Scientist: The target is hydrogenase-2 operon protein HybG: MCLAVPGKVIEINDTKASIEVGNVKREVYVQLVPEVKLGDYVLVHAGCAIEIVDEEEALKTLEILKEFAEDEIC

The starting antibody Fv, numbered sequentially along each chain, is: VH: QVQLQESGPGLVKPSQTLSLTCSFSGFSLSTTGVGVGWIRQPSGKGLEWLAHIDYKDEKSYNPSLKSRLTISKDTSKNQVSLKITSVTAADTAVYFCAHLNTQRDNFDYWGQGTLVTVSS VL: DIQMTQSTSSLSASVGDRVTITCRASQSINHALNWYQQKPGKAVKLLIYYTSLLGSGVPSRFSGSGSGTDYTLTISSLQQEDFATYFCQQTRNTPWTFGQGTKLEIK

The predicted pose of the binder on its target:
Amino acid sequence: MCLAVPGKVIEINDTKASIEVGNVKREVYVQLVPEVKLGDYVLVHAGCAIEIVDEEEALKTLEILKEFAEDEIC
Amino acid sequence: QVQLQESGPGLVKPSQTLSLTCSFSGFSLSTTGVGVGWIRQPSGKGLEWLAHIDYKDEKSYNPSLKSRLTISKDTSKNQVSLKITSVTAADTAVYFCAHLNTQRDNFDYWGQGTLVTVSS
Amino acid sequence: DIQMTQSTSSLSASVGDRVTITCRASQSINHALNWYQQKPGKAVKLLIYYTSLLGSGVPSRFSGSGSGTDYTLTISSLQQEDFATYFCQQTRNTPWTFGQGTKLEIK
Repeated sequence: MCLAVPGKVIEINDTKASIEVGNVKREVYVQLVPEVKLGDYVLVHAGCAIEIVDEEEALKTLEILKEFAEDEIC
Repeated sequence: QVQLQESGPGLVKPSQTLSLTCSFSGFSLSTTGVGVGWIRQPSGKGLEWLAHIDYKDEKSYNPSLKSRLTISKDTSKNQVSLKITSVTAADTAVYFCAHLNTQRDNFDYWGQGTLVTVSS
Repeated sequence: DIQMTQSTSSLSASVGDRVTITCRASQSINHALNWYQQKPGKAVKLLIYYTSLLGSGVPSRFSGSGSGTDYTLTISSLQQEDFATYFCQQTRNTPWTFGQGTKLEIK
């Protein structure tokens, strides 16, 4: 089972954004979250950001996920 | 190409209301992620953010001036207006309007500014 | 309110110099920091946003860095057209606030 990890938005260009998960950068589509801003945390499914999550909740989730192996994290 | 132009009265007497208009082209306030803000600069001094309004008609004001500020837009005319009530000499400044990118929270295009002097 | 301090109000340099301008926030702003350039008689220009991202049409000799409360703008090789006043701005919290400015002058 793949665990979803919040990614921090570090750049936005039109319908695409770059997110950072740990030290890994990914490109995602953001049409489903048009109010996203630089610095927000988003959950990603199938290459799309699907939800903007609260920063405090995202940081708590990231802390919990340190207890899991990398292959269990999406 | 994005252009913004401020217009205002030049000279205003103390206690009156200062009215400013930003006319712009090359973008629309109906476009997602777009806003317009007002920033001022007293002579030889730094920049002070006053207010901004976005495509959803959501408004933000500098709380130190909030009771005196009103920002509004006319999307069909490509205009944004700012009013400052009960002006004093401290309101003497160059007033700028600027395009706001609401996703990046930056002012990426500015007008040239208009000088407003508050004097008897 | 978050206060932004540019401790140097004026800085002298020569064409070709590497120049660093600093900006300090009164509390952490988590990379929500922009840099603007102002020249007399010209519209203000966005240089850097979100700490390190280049504005449209900005030459690569401009770069930004920082985290927490401490941020810098660097010009790697100063050009004649770079003599101007530089302002930082935080956008972490309203009111959005600017530093007092650093005037970069020819030596």

Every structure and binding effect here is predicted by computation rather than measured.

I only have budget for mutants that improve binding. Does heavy-chain Thr32 to Asn and Arg104 to Leu, with light-chain Tyr50 to Ile, qualify?

Colleague: It doesn't; predicted binding drops sharply. Heavy-chain Arg104 originally forms a salt bridge with target Glu11 and hydrogen bonds with Asn13 and the Ile12 backbone, which leucine's side chain cannot do. Both it and light-chain Tyr50 rest against target Leu38, while heavy-chain Thr32 grazes target Pro34. The mutant cannot be placed reliably, so its contacts are unknown.

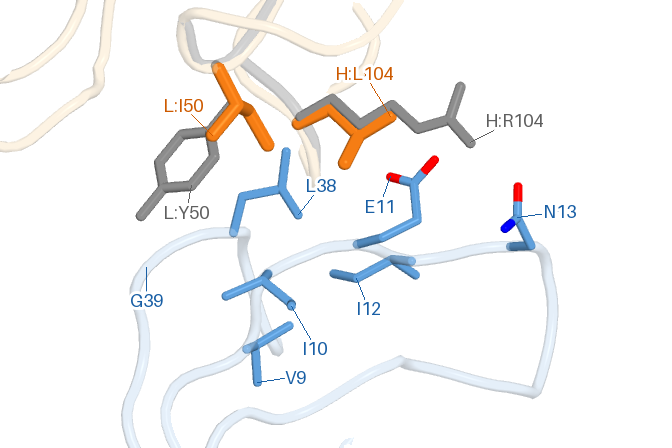
Light-chain Tyr50 to Ile and heavy-chain Arg104 to Leu are overlaid on the earlier pose near target Glu11 and Leu38, with old side chains gray, new ones orange and target residues blue. The close-ups each come from a single predicted structure, whose polar contacts are dashed; the text goes by what most predictions agree on, which may be fewer bonds.

Scientist: Is heavy-chain Thr102 to Tyr and Gln103 to Asp, with light-chain Tyr50 to Ile, a stronger or weaker binder than the start?

Colleague: A far weaker one, as predicted, with no dependable placement. Heavy-chain Thr102 only brushes target Lys37, but heavy-chain Gln103 lies against target Ile12 and hydrogen-bonds to the Pro34 and Leu38 backbones. Aspartate may be too short there, and light-chain position 50 again loses its ring.

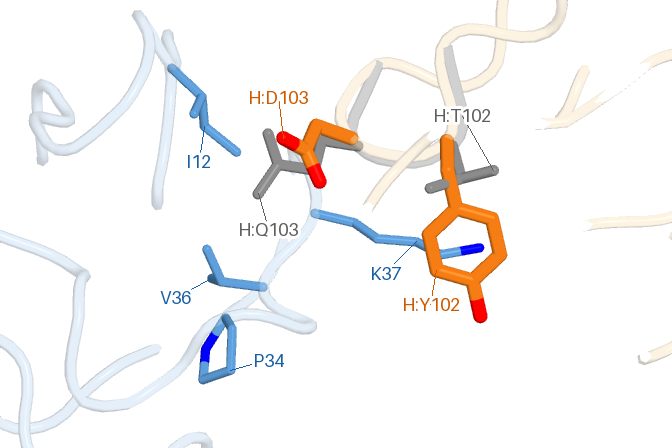
Heavy-chain Gln103 to Asp and Thr102 to Tyr are overlaid on the earlier pose near target Ile12, Pro34 and Lys37.

Scientist: What would you anticipate from heavy-chain Gln103 to Met with light-chain Tyr49 to Val?

Colleague: A steep predicted decline, leaving the complex uncertain. Methionine lacks glutamine's hydrogen-bonding amide. Valine probably cannot replace light-chain Tyr49, a framework residue that hydrogen-bonds to target Glu11 and covers Leu38.

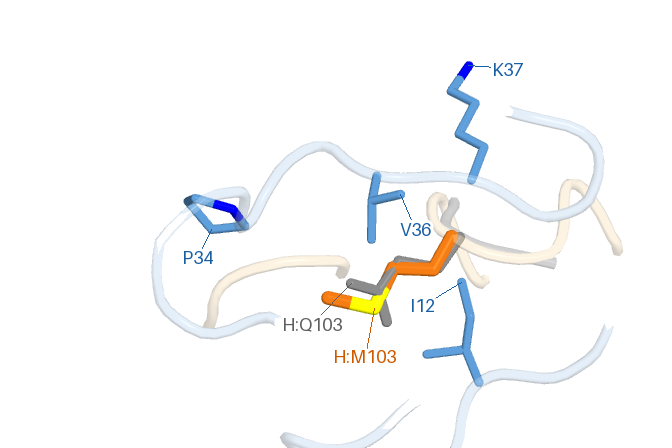
Heavy-chain Gln103 to Met is shown near target Ile12 and Pro34.

Scientist: With heavy-chain Tyr55 to Phe and Asp105 to Ala, plus light-chain Leu53 to Val, would the binder hold on more firmly?

Colleague: No, far less firmly in the prediction, which finds no reliable arrangement. Alanine cannot keep heavy-chain Asp105's salt bridge to target Lys37. That may matter, but light-chain Leu53, against target Glu11, and heavy-chain Tyr55, grazing target Glu35, change too.

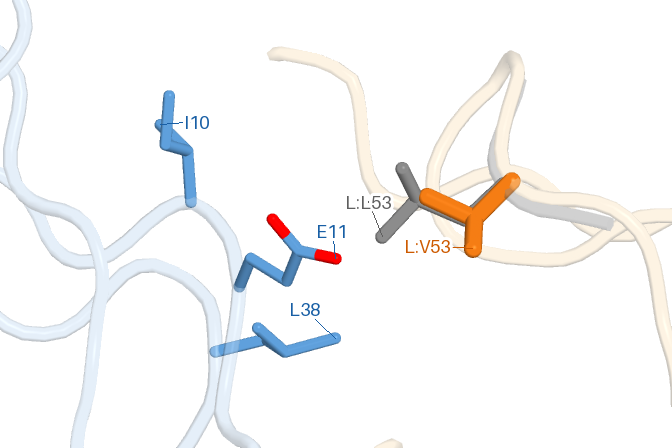
Light-chain Leu53 to Val is shown near target Ile10, Glu11 and Leu38.

Scientist: Is heavy-chain Arg104 to Asp with light-chain Tyr49 to Lys bad news for binding?

Colleague: Yes, it's predicted to be very bad news. Both original residues bond to target Glu11, which aspartate would plausibly repel. Without a trustworthy structure, lysine's role is unclear.

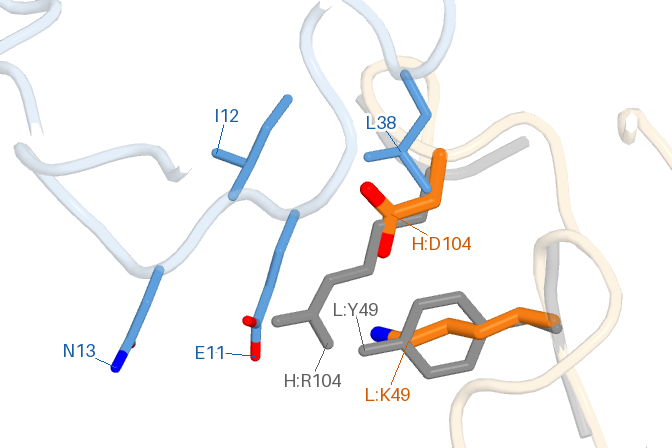
Heavy-chain Arg104 to Asp and light-chain Tyr49 to Lys are shown near target Glu11 and Leu38.

Scientist: Does heavy-chain Gln103 to Arg and Arg104 to Lys qualify for my budget?

Colleague: It qualifies; predicted binding goes up, making this the running best. Heavy-chain Arg103 keeps glutamine's contacts, adds packing against target Pro34 and hydrogen-bonds to the Asp14 backbone, probably helped by its longer reach. Heavy-chain Lys104 gives up target Glu11 and Asn13, but keeps Leu38 and the Ile12 backbone bond and now packs against Ile12. Neither substitution can be credited alone.

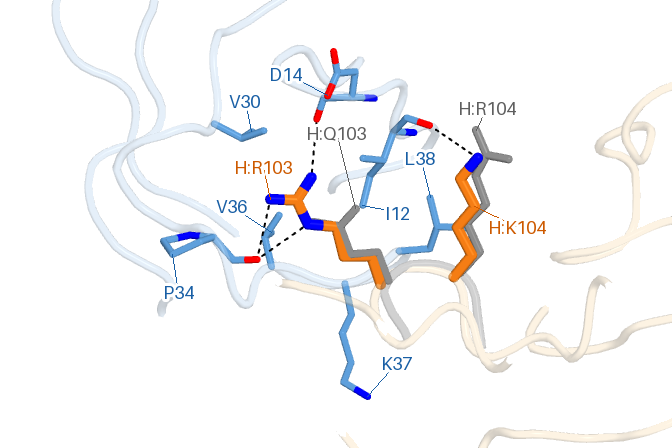
Heavy-chain Gln103 to Arg and Arg104 to Lys are shown near target Ile12, Asp14, Pro34 and Leu38.

Scientist: Is heavy-chain Thr32 to Ile with light-chain Arg92 to Lys stronger or weaker than the running best?

Colleague: Neither; it is predicted to bind about equally and isn't kept. Heavy-chain position 32 goes from packing against target Pro34 to grazing it, and light-chain position 92 loses its salt bridge to target Glu55. New contacts may compensate: light-chain Asn30 hydrogen-bonds to that glutamate, and light-chain Tyr50 reaches target Gly39.

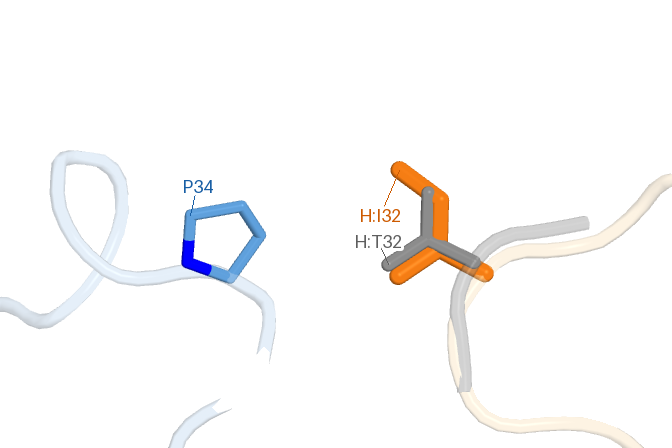
Heavy-chain Thr32 to Ile is shown beside target Pro34.

Scientist: What would you expect from heavy-chain Thr32 to Asn, with light-chain Tyr50 to Phe and Leu53 to Phe?

Colleague: A large decline in modelled binding. The phenylalanines preserve packing against target Leu38 and Glu11 and add Gly39. However, heavy-chain positions 32 and 103 lose packing against target Pro34, as does Lys104 against target Ile12. That loosening may outweigh the added contact.

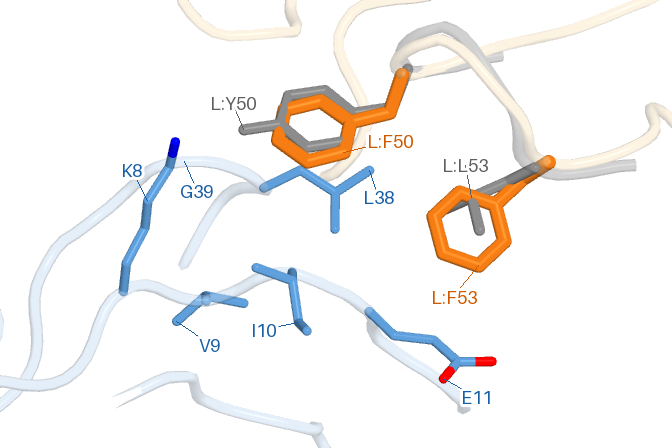
Light-chain Tyr50 to Phe and Leu53 to Phe are shown near target Glu11, Leu38 and Gly39.

Scientist: Would light-chain Tyr50 to Phe and Arg92 to Gly give a firmer hold?

Colleague: No, the predicted hold is less firm. Phenylalanine again covers target Leu38 and Gly39, but glycine forfeits the salt bridge to target Glu55, and heavy-chain Thr32 loses its packing against target Pro34. The bridge alone may not explain this, since the Lys92 mutant loses it without net cost.

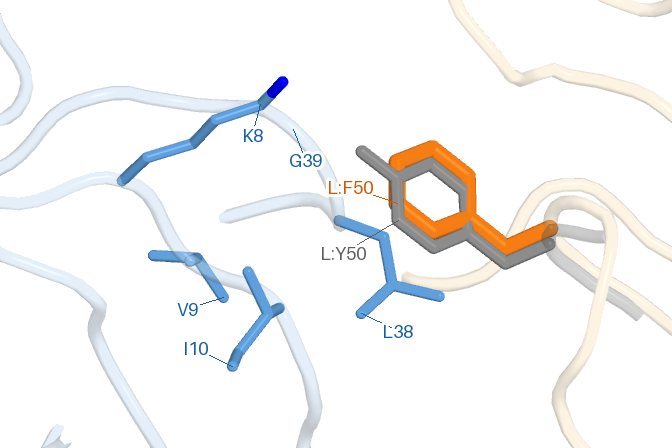
Light-chain Tyr50 to Phe is shown near target Leu38 and Gly39.

Scientist: Is heavy-chain Arg103 to Tyr and Asp105 to Glu, with light-chain Leu53 to Val, bad news?

Colleague: Yes, predicted binding is much worse, with no convincing fit. A rigid tyrosine probably cannot reproduce arginine's bonds to the target Asp14 and Pro34 backbones. Glutamate also lengthens the partner of target Lys37, while valine shortens the side chain against target Glu11.

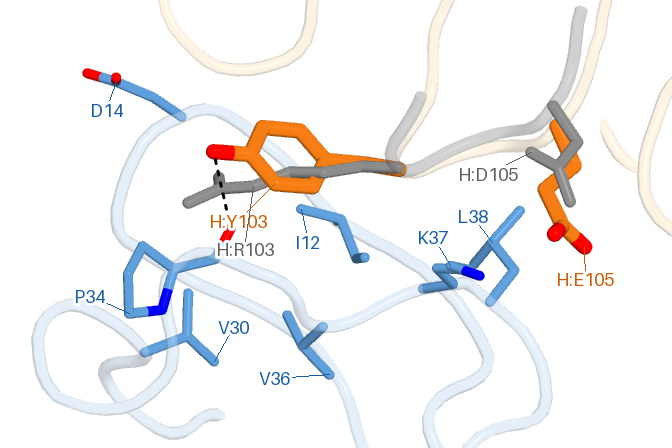
Heavy-chain Arg103 to Tyr and Asp105 to Glu are shown near target Asp14, Pro34 and Lys37.

Scientist: Does heavy-chain Thr102 to Trp and Arg103 to Leu, with light-chain Leu53 to Val, merit my budget?

Colleague: It doesn't; predicted binding plunges, and the placement is unreliable. Heavy-chain Thr102 has a backbone hydrogen bond with target Lys37, and tryptophan may crowd that spot. Leucine lacks arginine's side-chain hydrogen-bond donors, and valine again offers target Glu11 less surface.

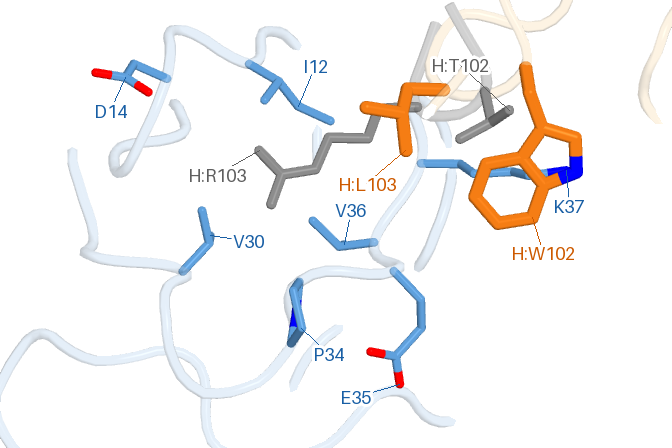
Heavy-chain Arg103 to Leu and Thr102 to Trp are shown near target Asp14, Pro34 and Lys37.

Scientist: Which describes heavy-chain Asn101 to Asp, with light-chain Tyr50 to Trp and Leu53 to Lys: stronger or weaker?

Colleague: A stronger predicted binder, and the new running best. Tryptophan's broader ring covers target Gly39 as well as Leu38. Lysine trades packing against target Glu11 for a hydrogen bond to the Ile10 backbone, and its charge may suit the neighbouring glutamate. Heavy-chain position 101 has no steady contact before or after, while heavy-chain Arg103 shifts from target Pro34 to Val36.

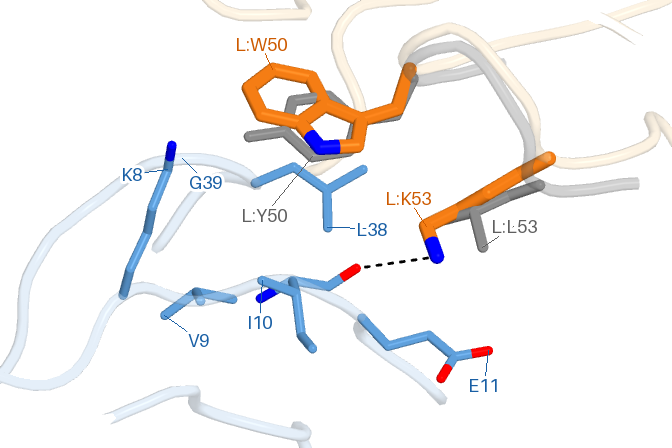
Light-chain Tyr50 to Trp and Leu53 to Lys are shown near target Ile10, Glu11, Leu38 and Gly39.

Scientist: What would you anticipate from heavy-chain Arg103 to Ser and Asp105 to Ser, with light-chain Arg92 to Tyr?

Colleague: A severe predicted decline, without a credible complex. Serine is probably too small to span target Ile12, Val36 and Asp14 as arginine does. The other substitutions remove the charges paired with target Lys37 and Glu55.

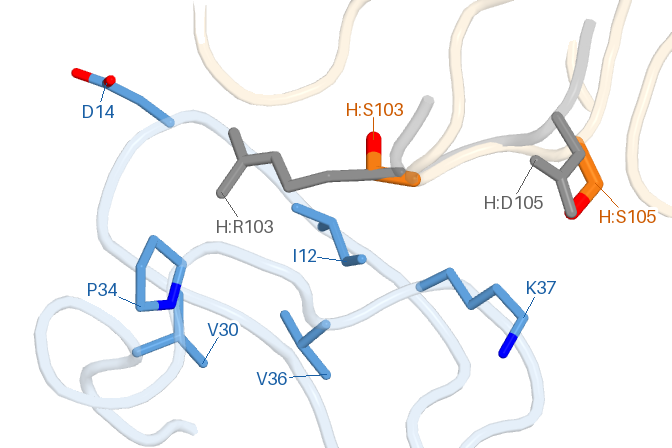
Heavy-chain Arg103 to Ser and Asp105 to Ser are shown near target Ile12, Asp14, Val36 and Lys37.

Scientist: Would heavy-chain Tyr55 to Asp, with light-chain Lys53 to Ala and Arg92 to Ser, hold on more firmly?

Colleague: No, less firmly, as modelled. None of the shorter replacements keeps steady contact. Tyrosine's light touch on target Pro34 and Glu35 goes, along with lysine's bond to target Ile10 and arginine's bridge to target Glu55.

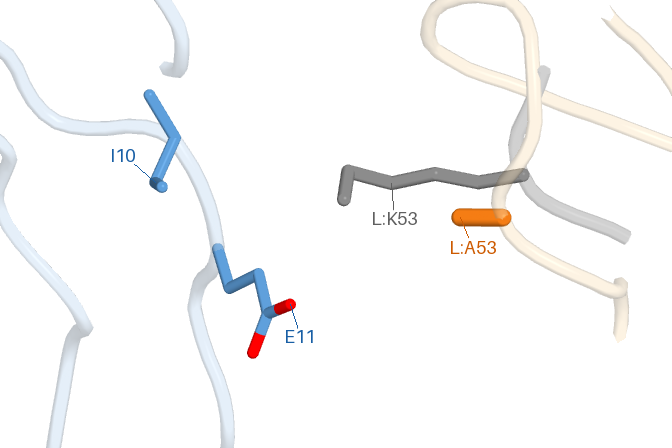
Light-chain Lys53 to Ala is shown near target Ile10 and Glu11.

Scientist: Is heavy-chain Thr32 to Tyr and Arg103 to Met bad news?

Colleague: Yes, very bad news for predicted binding. Tyrosine adds a hydrogen bond to the target Pro34 backbone. Methionine keeps target Ile12 and Leu38 but loses Val36 and the Asp14 backbone bond, suggesting that arginine's polar tip matters as well as its length.

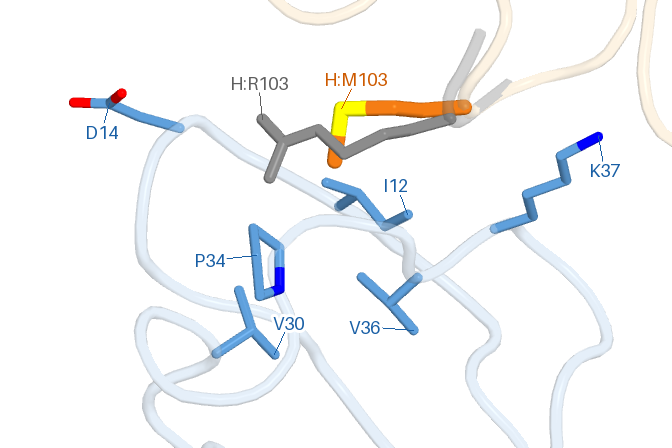
Heavy-chain Arg103 to Met is shown near target Ile12, Asp14 and Val36.

Scientist: Does heavy-chain Ser60 to Asp and Lys104 to Arg, with light-chain Trp50 to Tyr, qualify for funding?

Colleague: It doesn't; predicted binding goes down. Heavy-chain position 60 still has no steady contact, and tyrosine retains target Leu38 and Gly39. Arginine keeps the target Ile12 backbone bond but loses the packing there, without regaining Glu11. Other contacts come and go, leaving no clear cause.

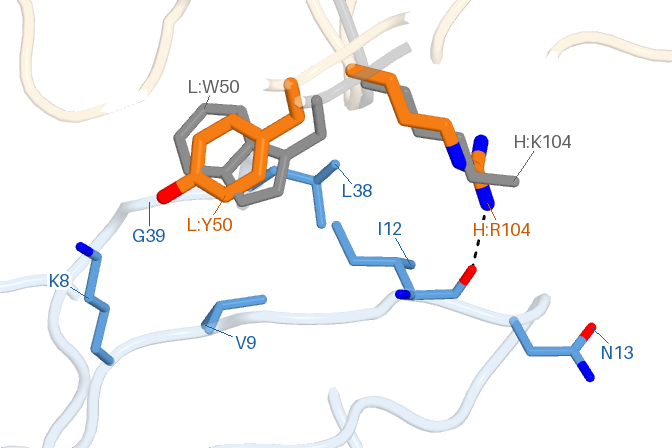
Heavy-chain Lys104 to Arg and light-chain Trp50 to Tyr are shown near target Ile12, Leu38 and Gly39.

Scientist: Is heavy-chain Asp105 to Gln with light-chain Asn30 to Asp stronger or weaker?

Colleague: Stronger in the prediction, so both are kept. Light-chain position 30 goes from grazing target Lys8 to forming a salt bridge with it, despite the like charge of target Glu55 nearby. Glutamine replaces the bridge to target Lys37 with packing, and light-chain Lys53 gains packing against target Glu11. The gains apparently outweigh heavy-chain Thr102 and Lys104 releasing target Lys37 and Ile12, respectively.

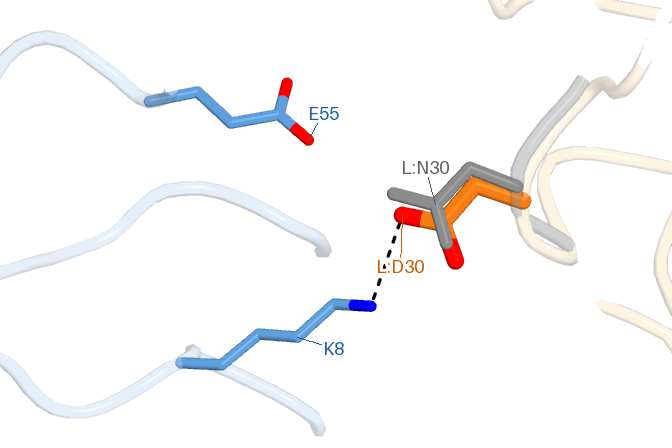
Light-chain Asn30 to Asp is shown near target Lys8 and Glu55.

Scientist: Which design is best overall?

Colleague: That last mutant: VH: QVQLQESGPGLVKPSQTLSLTCSFSGFSLSTTGVGVGWIRQPSGKGLEWLAHIDYKDEKSYNPSLKSRLTISKDTSKNQVSLKITSVTAADTAVYFCAHLDTRKQNFDYWGQGTLVTVSS VL: DIQMTQSTSSLSASVGDRVTITCRASQSIDHALNWYQQKPGKAVKLLIYWTSKLGSGVPSRFSGSGSGTDYTLTISSLQQEDFATYFCQQTRNTPWTFGQGTKLEIK

It carries heavy-chain Asp101, Arg103, Lys104 and Gln105, with light-chain Asp30, Trp50 and Lys53. It is predicted to bind far better than the start, with moderate confidence in its interface.

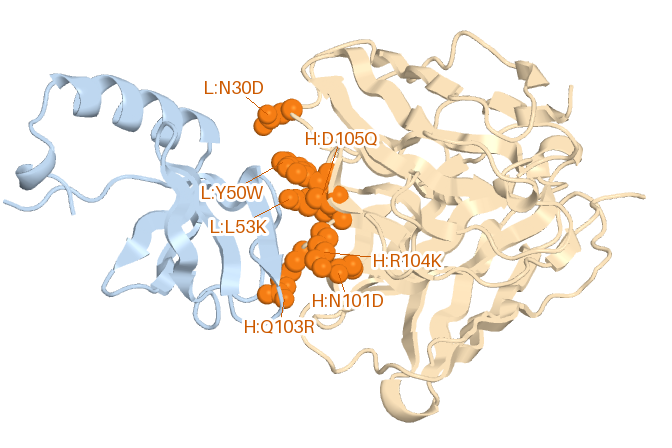
The final complex shows the target in pale blue, the binder in pale orange and the changed side chains as orange spheres.

Scientist: What does this target want from a binder?

Colleague: The predictions favor arginine at heavy-chain 103, lying against target Ile12 and Val36 and bonding to the Asp14 and Leu38 backbones. They favor surrounding target Leu38 with heavy-chain Lys104 and the rings of light-chain Tyr49 and Trp50. Complementary charges help complete the modelled interface: light-chain Asp30, Lys53 and Arg92 pair with target Lys8, Glu11 and Glu55, respectively. Heavy-chain Thr32 and Gln105 pack against target Pro34 and Lys37, so that lysine need not have an acidic partner.

Because the substitutions come in groups, each preference is an inference. Still, the predictions argue against replacing heavy-chain Arg103, removing the positive charge at heavy-chain 104 or light-chain 92, shortening light-chain 53, or giving up the aromatic rings at light-chain 49 and 50.